Side-chain swaps in an antibody against a mycobacterial cupin

The target was a cupin from Mycobacterium: MLYASRSLPSISAGGGRLADLLDLVVAPGALRWAAIEYAPGAEFAMHHTDTVDFDVVLSGSVDLILDDGAHRLAVGDGVVITGVDHAWLAGPQGCRLSVLTIGASPPDA

The starting antibody Fv, numbered sequentially along its heavy (H:) and light (L:) chains, with target residues left unprefixed, was: VH: EVQLLESGGGLVQPGGSLRLSCAASGFTFSKFAMSWVRQAPGKGLEWVSAIRYDGLKTYYADSVKGRFTISRDNSKNTLYLQMNSLRAEDTAVYYCARTPFFRISGERLWGRGTLVTVSS VL: QSVLTQPPSVSAAPGQKVTISCSGSSSNIGSDKVSWYQQLPGTAPKLLIYDNSKRASGIPDRFSGSKSGTSATLGITGLQTGDEADYYCGTWDSSTDEEVFGGGTKLTVL

Modelled complex:
């Protein structure tokens, strides 16, 4: 994990704490930035989160699966996932992603 | 318009073989998982097999394992089901179906079906 | 025997509401997303609801879906005679690595 906040980001007055950086829950307006590795061929089922995610492929490749099918992402490709349903399939060499997650409110019913 | 058109059904004797095809059009076939679902006359839906968009992972119902082989040719936009050692209980309408990922997520498109009759 | 349990039939008058239940287990409905299909007489199945509660393209909002625990429910309001059909639930079963369906529910609009 590279950065996290429990609320809207602000300039820190003091040092950070590792426990705050390990929190995986991202409330609306908060953010988390992490590097994540996926094993070769790893599958992650279709899901959504109440977040806006900025993902960049750092190494390897991954297929992003959306309602319109599979989309290959290679090193240097980025995507913004705005809370839509998606699945992942890591390529034959696995992948490493930079993942910036910003908490968002779900759309009104 | 998105279409799935099954073919290859017909009458076959027990122990025989048949190959079903499903021609896809109106979408990028290689981006989607495919499956076969069958329906015996007067009965409900029964899942048969699924194949991942890249063709590298397949799943089979226990009732057809070792007898049926699902495959796809992404260059021809075609899904196949090779059915061997056919039994009377394999008599059904066979539908091909498309999903974004084979494990039951996203919108599913169904074909029109092709009838397979296994009878002496 | 179907892995998912549905009532074999339901009926109601035009304009009324019905619900159709689908009971499963922790390895299927409890852990995976549920879809609902309509099959009009003599036709292929048509997707109504996917991902537990999302309506497929072109499906009117009088069709709804929900899931709680190991059970799912299809709701149909404002019943029309054209809604007479068989209705199936379906999901993935992670213990067997298979898709599983309910046995189907025949809806009669009286």
């Amino acid at each position: 994990m590279l950065y996290a906040s429990r609320s809207l980001p602000s300039i820190s007055a003091g040092g950070g704490r590792l426990a705050d950086l390990l929190d995986l829950v991202v409330a609306p307006g908060a953010l988390r930035w992490a590097a994540i590795e996926y094993a070769p061929g790893a599958e992650f089922a279709m899901h959504h989160t109440d977040t806006v995610d900025f993902d960049v492929v750092l190494s390897g490749s991954v297929d992003l699966i959306l309602d319109d099918g599979a989309h290959r992402l290679a090193v240097g490709d980025g995507v913004v996932i705005t809370g839509v349903d998606h699945a992942w399939l890591a390529g034959p060499q696995g992948c490493r992603l930079s993942v910036l997650t910003i908490g968002a409110s779900p759309p009104d019913a | 318009e998105v279409q799935l058109l099954e073919s290859g059904g017909g009458l076959v004797q027990p122990g025989g073989s048949l190959r079903l095809s499903c021609a896809a059009s109106g979408f990028t076939f290689s981006k989607f998982a495919m499956s076969w679902v069958r329906q015996a006359p007067g009965k409900g839906l029964e899942w048969v097999s699924a194949i991942r968009y890249d063709g590298l992972k397949t799943y089979y119902a226990d009732s057809v394992k070792g007898r049926f082989t699902i495959s796809r040719d992404n260059s021809k936009n075609t899904l196949y089901l090779q059915m061997n050692s056919l039994r009377a209980e394999d008599t059904a309408v066979y539908y091909c179906a498309r999903t974004p990922f084979f494990r039951i997520s996203g919108e599913r498109l169904w074909g029109r079906g092709t009838l397979v009759t296994v009878s002496s | 025997q179907s892995v998912l349990t549905q009532p074999p039939s339901v009926s109601a008058a035009p304009g009324q509401k019905v619900t159709i239940s689908c009971s499963g287990s922790s390895s299927n409905i409890g852990s995976d997303k549920v879809s609902w299909y309509q099959q009009l007489p003599g036709t292929a199945p048509k997707l109504l609801i996917y991902d537990n509660s999302k309506r497929a393209s072109g499906i009117p909002d009088r069709f709804s879906g929900s899931k709680s625990g190991t059970s799912a429910t299809l709701g149909i309001t404002g019943l029309q005679t054209g809604d007479e059909a068989d209705y199936y639930c379906g999901t993935w079963d992670s213990s067997t690595d298979e898709e599983v369906f309910g046995g189907g529910t025949k809806l009669t609009v009286l």

Every structure and binding outcome described here was predicted by computation, not measured.

The first mutant, H:I104Y + L:K33R + L:D51K, was a better predicted binder than the starting antibody, which could not be placed reliably on the target. In CDR-H3, H:Y104 rested against M46 and D85 and hydrogen-bonded to D85. In CDR-L1, L:R33 formed a salt bridge with D85 and a hydrogen bond with H48, while L:K51 in CDR-L2 paired with D67 and touched D85. Trading an acid for a base plausibly suited these aspartates, though no swap could be credited alone. This became the baseline.

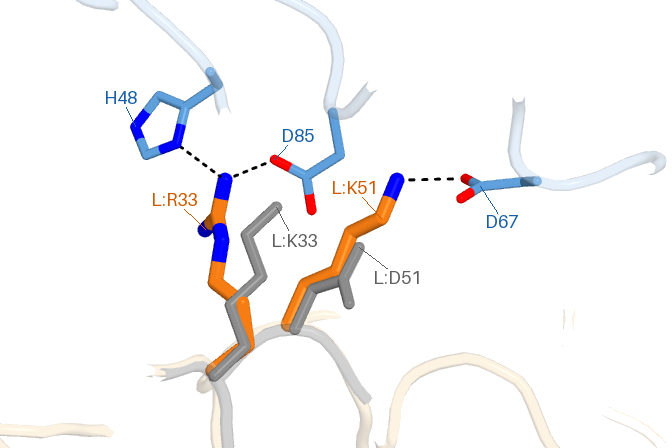
L:K33R and L:D51K near target H48, D67 and D85, with the old binder laid onto the new pose; old side chains are gray, new ones orange and target residues blue. Throughout, dashed lines are the polar contacts of just the one model drawn; the text counts only contacts that most of the models share.

H:P100H + H:F101R, both in CDR-H3, underperformed the baseline in silico. The proline had leaned on D67, and the histidine hydrogen-bonded to that residue's backbone. The phenylalanine had nestled among E43, M46, I65 and A87, whereas the arginine found no lasting partner. Despite the nearby glutamate, this largely nonpolar patch seemed to suit a ring more than a positive charge.

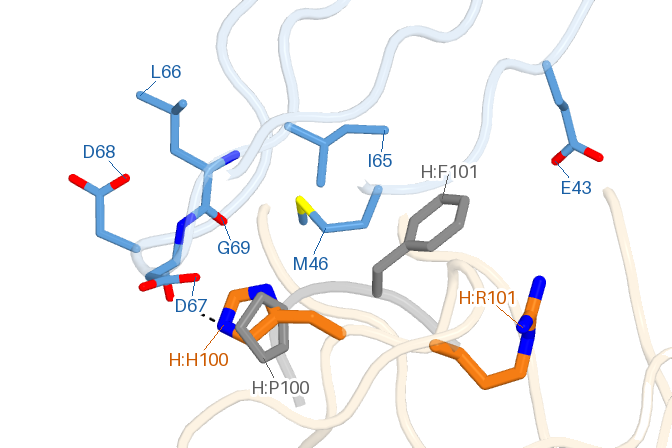
H:F101R and H:P100H with target E43, M46, I65 and D67.

H:P100W + H:F101W + L:R33N gave a poorer predicted binder. H:W100 still touched D67, but H:W101 kept only E43 and I65, perhaps being too broad to sit as phenylalanine had. The short, neutral L:N33 lost the arginine's links to H48 and D85. A new salt bridge from H:K57 to E43 evidently did not compensate.

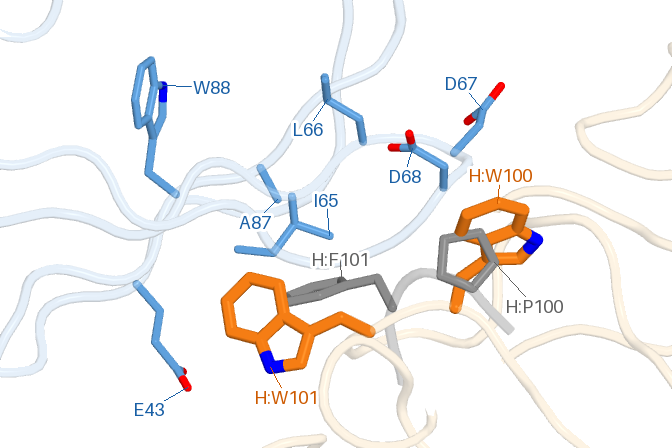
H:F101W and H:P100W with target E43, I65, D67 and A87.

With H:D54K + H:P100N + H:F101K, the antibody underperformed badly in silico. No dependable pose remained for comparing contacts. H:D54, in CDR-H2, had only grazed L89 and H:P100 had leaned on D67, so removing the well-seated ring at H:101 was a likely, though unproven, cause.

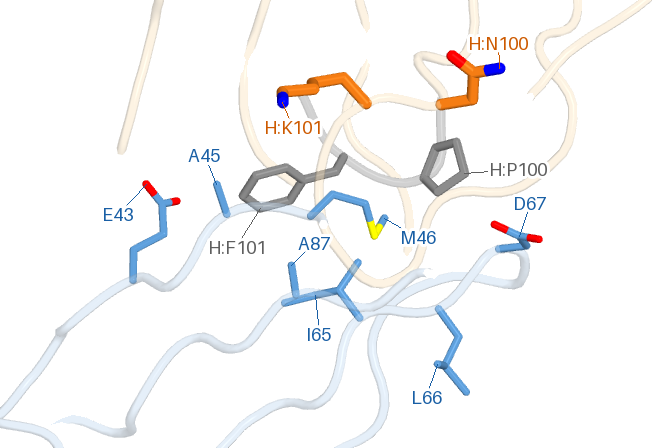
H:F101K and H:P100N near target E43, M46, I65 and D67, with the mutant laid onto the baseline's pose.

H:R52G + H:Y53W + L:K51R was a much poorer predicted binder, with no reliable placement. In the baseline's CDR-H2, H:R52 had paired with E43 and touched L89, while H:Y53 had hydrogen-bonded to D63 and lain against D63, I65, A70 and L89. Glycine could offer no salt bridge, and tryptophan may have crowded the surface. L:R51 kept the charge that had faced D67, but its own effect could not be separated.

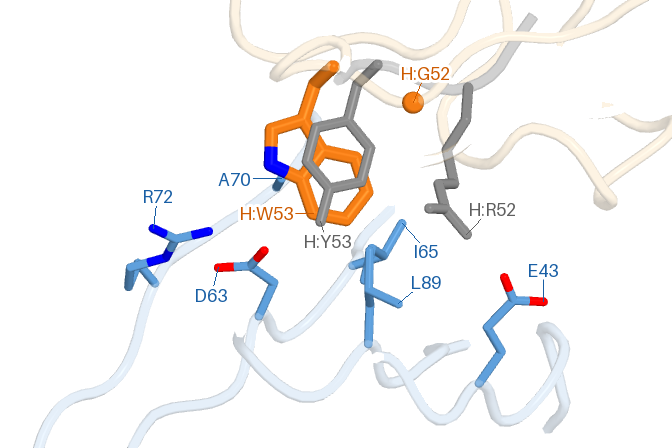
H:Y53W and H:R52G with target E43, D63, I65, A70 and L89.

The mutant H:R52D + H:F102L + L:R33K + L:K51D heavily underperformed in silico and could not be docked with confidence. H:F102 had merely brushed E43, and L:K33 retained a positive charge for D85. The other swaps put acids where bases had paired with E43 and D67, probably turning attraction into repulsion.

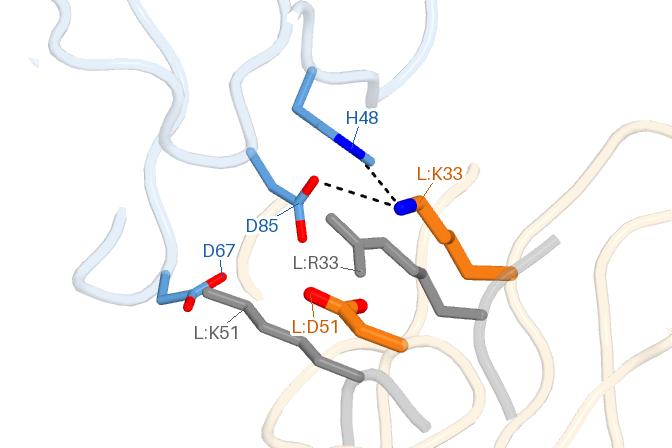
L:R33K and L:K51D with target H48, D67 and D85.

H:P100A + H:F102L + H:Y104L performed about level with the baseline in silico. Alanine touched D67 as proline had. Neither leucine held on to the target, so the slight contact with E43 and the tyrosine's grip on M46 and D85 were gone. However, H:S105 now met M46 and the H:G106 backbone hydrogen-bonded to D67, suggesting that the loop made up the loss elsewhere. The baseline stayed.

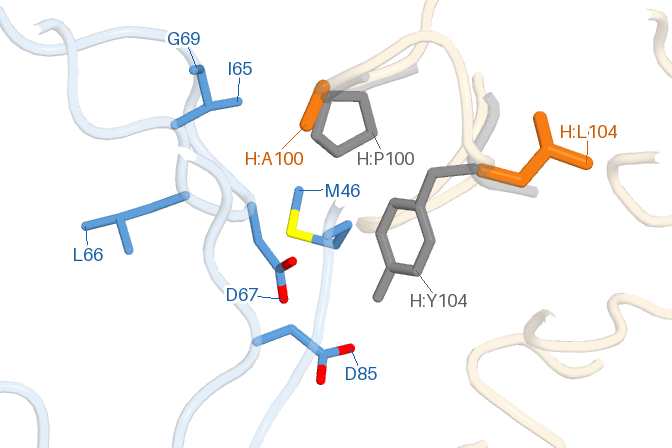
H:P100A and H:Y104L with target M46, D67 and D85.

H:P100R + L:K51D produced a far poorer predicted binder, whose position on the target was uncertain. Both original residues had engaged D67. An arginine at H:100 might have seemed a natural partner for it, but either that long side chain fitted badly or it could not offset an acid replacing L:K51.

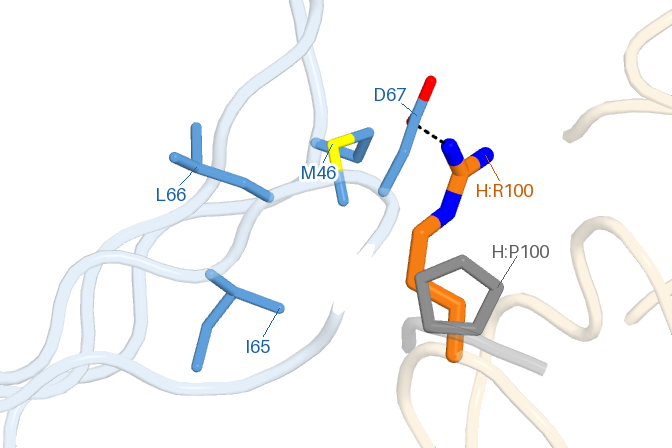
H:P100R with target M46, I65, L66 and D67.

H:F101K + L:R33K underperformed in silico. Of the phenylalanine's partners, H:K101 kept only M46, as might be expected of a flexible chain replacing a flat ring. L:K33 preserved the salt bridge to D85 but not the hydrogen bond to H48. L:K51 also slipped off D85, while H:K57 gained a salt bridge to E43.

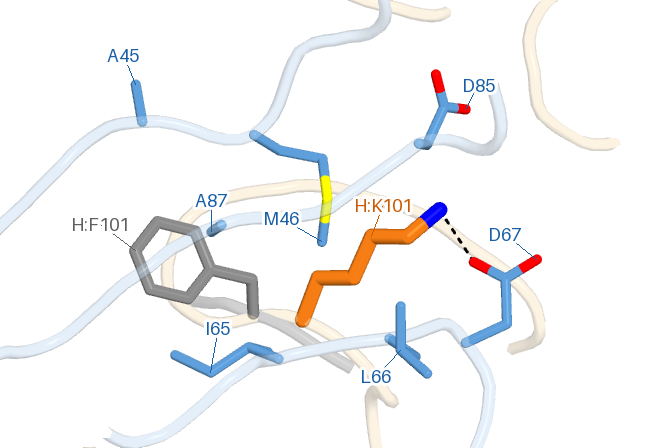
H:F101K with target M46, I65 and A87.

H:F101Y + H:G106T outperformed the baseline in silico. Tyrosine retained the ring's contacts with E43, M46, I65 and A87 and added a hydrogen bond to E43. Further along CDR-H3, threonine hydrogen-bonded to D67, where glycine had made no consistent contact. L:K51 stopped touching D85, but supplying hydroxyls to target acids without giving up the ring apparently mattered more. Both swaps were carried into the new baseline.

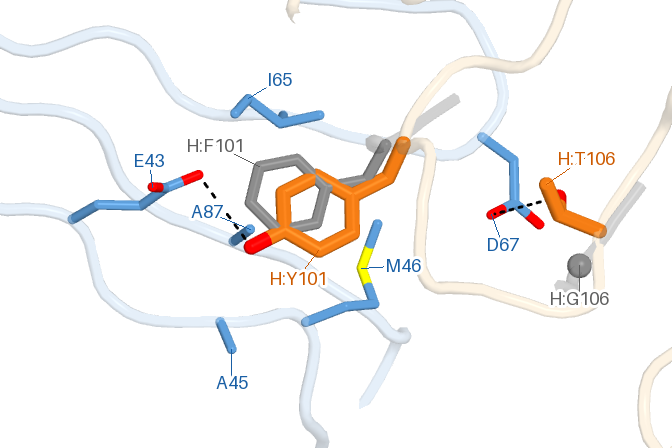
H:F101Y and H:G106T with target E43, M46, I65, D67 and A87.

Next came H:P100I + H:Y101K + H:Y104F, a much poorer predicted binder. H:I100 lost touch with D67, and H:K101 held none of the tyrosine's partners. H:F104 stayed on M46 but, lacking a hydroxyl, no longer bonded to D85. The hydrogen bond from H:T106 to D67 vanished too, so much of CDR-H3 seemed to have let go.

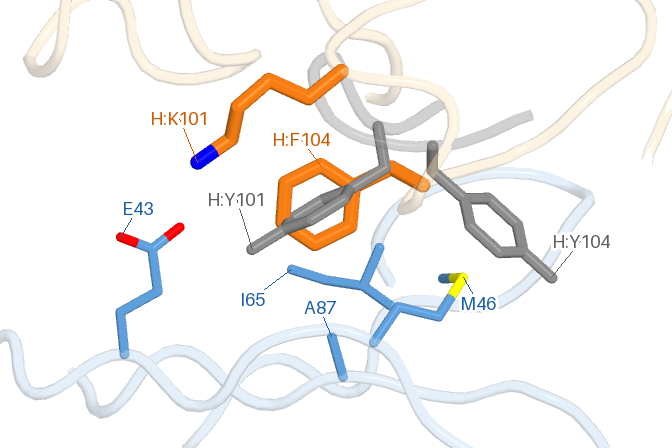
H:Y101K and H:Y104F near target E43, M46, I65 and A87, with the old binder laid onto the new pose.

H:S105M + H:E107K left predicted binding essentially unchanged. Neither original CDR-H3 residue had engaged the target, and the methionine did not either. The lysine reached D67, though without a salt bridge, while H:Y101 lost A87 and H:T106 lost its hydrogen bond. Gains and losses may have cancelled, and the pair was not adopted at this point.

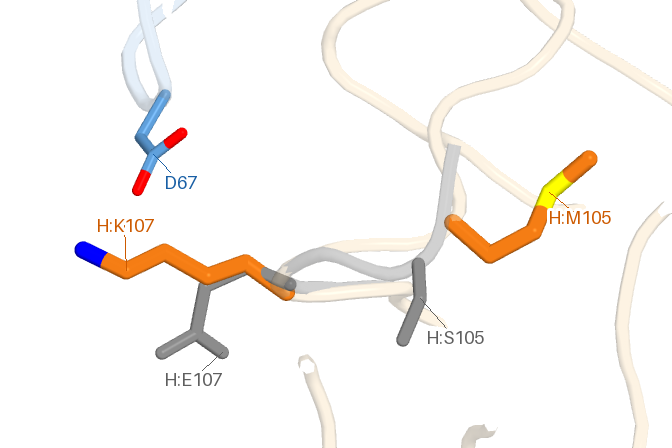
H:E107K and H:S105M with target D67.

The antibody carrying H:F32Y + H:Y104M was a poorer predicted binder. In CDR-H1, H:Y32 kept the phenylalanine's contacts with D68 and G69 and added a hydrogen bond to the D68 backbone. H:M104 still touched M46 but gave up D85, and H:T106 lost its bond to D67. The new bond apparently did not repay those lost to the aspartate side chains.

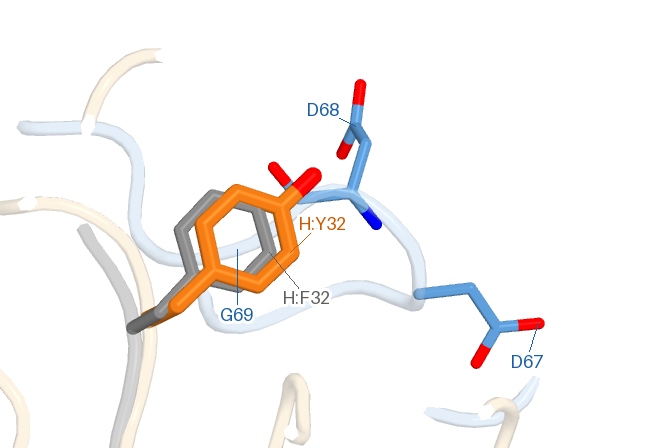
H:F32Y with target D67, D68 and G69.

H:F32Y + H:P100L + H:Y104G underperformed by a wide margin in silico. H:Y32 bonded to the D68 backbone but no longer lay against D68 and G69. H:L100 spread beyond D67 to M46, I65, L66 and G69, and L:K51 regained D85. Yet glycine abandoned M46 and D85, H:Y101 lost M46 and A87, and H:T106 lost its hydrogen bond. The leucine may have gained its contacts by displacing the neighbouring ring.

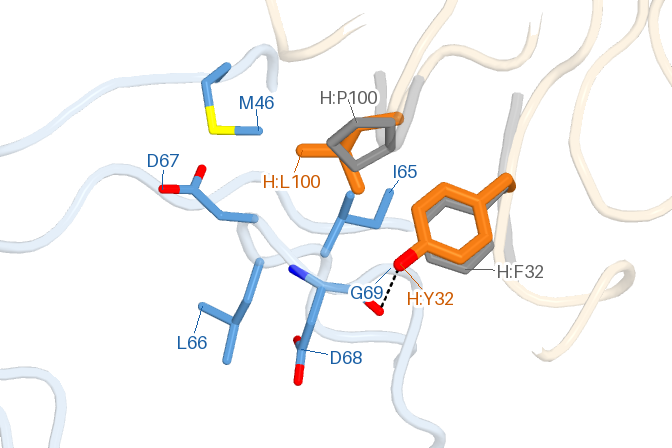
H:P100L and H:F32Y with target M46, I65, L66, D67, D68 and G69.

For H:Y101L + H:R108N, the result was a far poorer predicted binder. Position H:108, in CDR-H3, had no stable contact before or after. Leucine only skimmed M46, I65 and A87 and lost E43 altogether. That pointed to H:101, where being hydrophobic was seemingly not enough without the ring's reach and flat face.

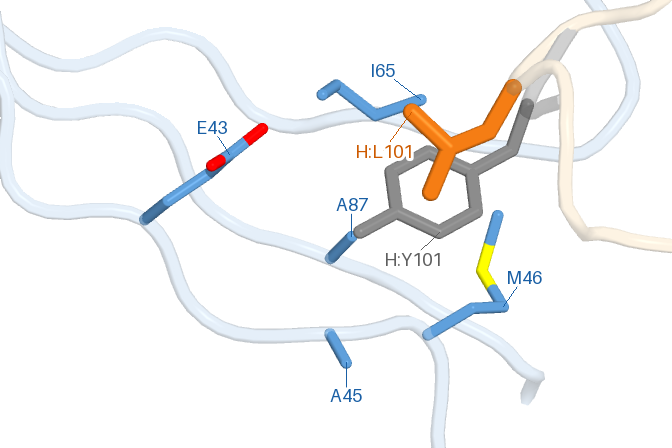
H:Y101L with target E43, M46, I65 and A87.

H:K31N + H:Y104G + L:R33K sharply underperformed in silico. In CDR-H1, H:N31 kept the backbone-to-backbone hydrogen bond with A70 but lost the lysine's snug contact with G69 and A70. H:G104 had no side chain to offer M46 or D85. L:K33 kept the salt bridge to D85 and added a hydrogen bond to H48, and L:K51 touched D85 again, so the heavy-chain swaps were the likelier cause.

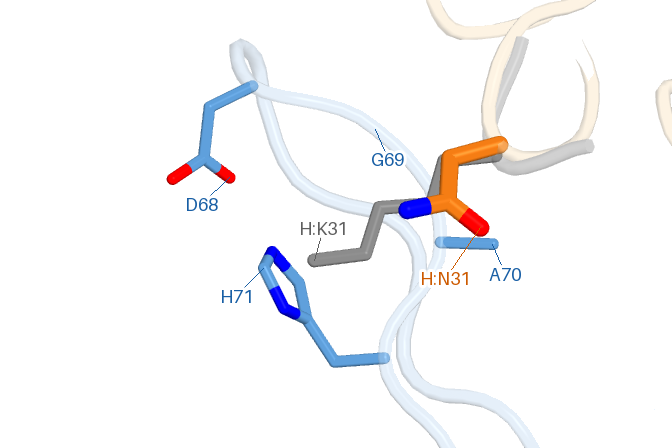
H:K31N with target D68, G69, A70 and H71.

H:Y53I + H:S105M + H:E107K + L:T96L outperformed the baseline in silico. Isoleucine stayed against D63 and L89 but gave up I65, A70 and the hydrogen bond to D63. H:K107 reached D67, and H:T106 now rested on D67 instead of hydrogen-bonding to it. H:M105 and L:L96, the latter in CDR-L3, stayed off the target like their predecessors. Since H:S105M + H:E107K alone had been neutral, the gain presumably involved H:Y53I or L:T96L, but the contacts did not explain it. All four swaps were kept.

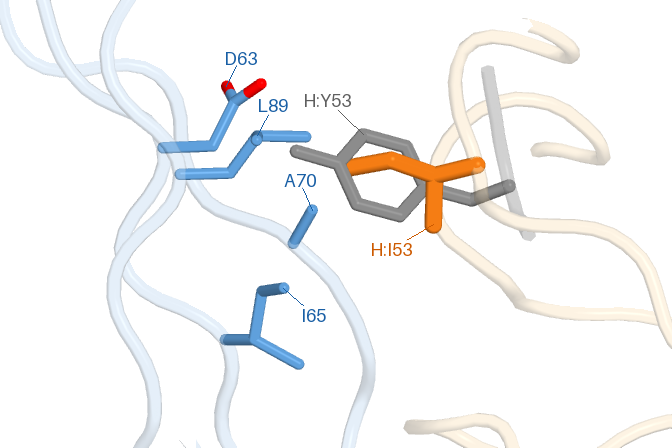
H:Y53I with target D63, I65, A70 and L89.

That mutant was the best design overall, a far better predicted binder than the start, with a confidently modelled interface: VH: EVQLLESGGGLVQPGGSLRLSCAASGFTFSKFAMSWVRQAPGKGLEWVSAIRIDGLKTYYADSVKGRFTISRDNSKNTLYLQMNSLRAEDTAVYYCARTPYFRYMTKRLWGRGTLVTVSS VL: QSVLTQPPSVSAAPGQKVTISCSGSSSNIGSDRVSWYQQLPGTAPKLLIYKNSKRASGIPDRFSGSKSGTSATLGITGLQTGDEADYYCGTWDSSLDEEVFGGGTKLTVL

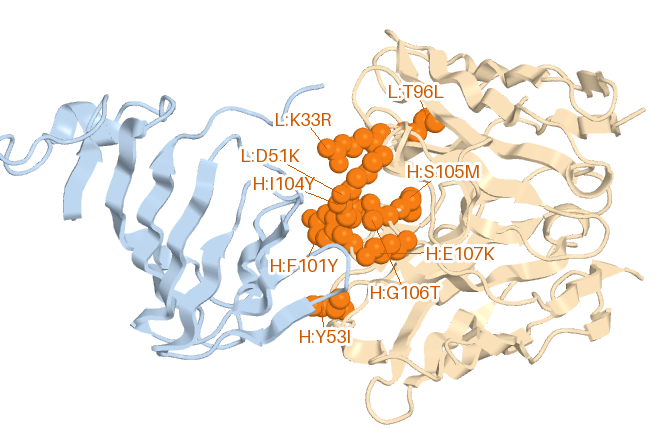
The final complex, with the target pale blue, the binder pale orange and side chains that differ from the start as orange spheres.

Taken together, the predictions favored a ring on the target's nonpolar patch, surrounded by bases and hydroxyls facing its acids. At H:101 they favored tyrosine, which finally covered E43, A45, M46, I65 and A87 and hydrogen-bonded to E43. Phenylalanine also served, but every mutant with arginine, lysine, leucine or tryptophan there fared worse, always alongside other swaps. Tyrosine was likewise preferred at H:104, lying on M46 and bonding to D67 and D85, although leucine was tolerated once, when nearby residues made new contacts.

The predictions also favored positive charge at H:52 for E43, at L:33 for D85, and at L:51 for D67 and D85. Around D67 they favored a compact proline or alanine at H:100, with H:T106 and H:K107 alongside. H:K31 and H:F32 covered the stretch from D68 to A70, and isoleucine sufficed at H:53, against D63 and L89. The changes to avoid, on these predictions, were acids at H:52 or L:51, larger residues at H:100, glycine at H:52 or H:104, and above all the loss of the six-membered ring at H:101.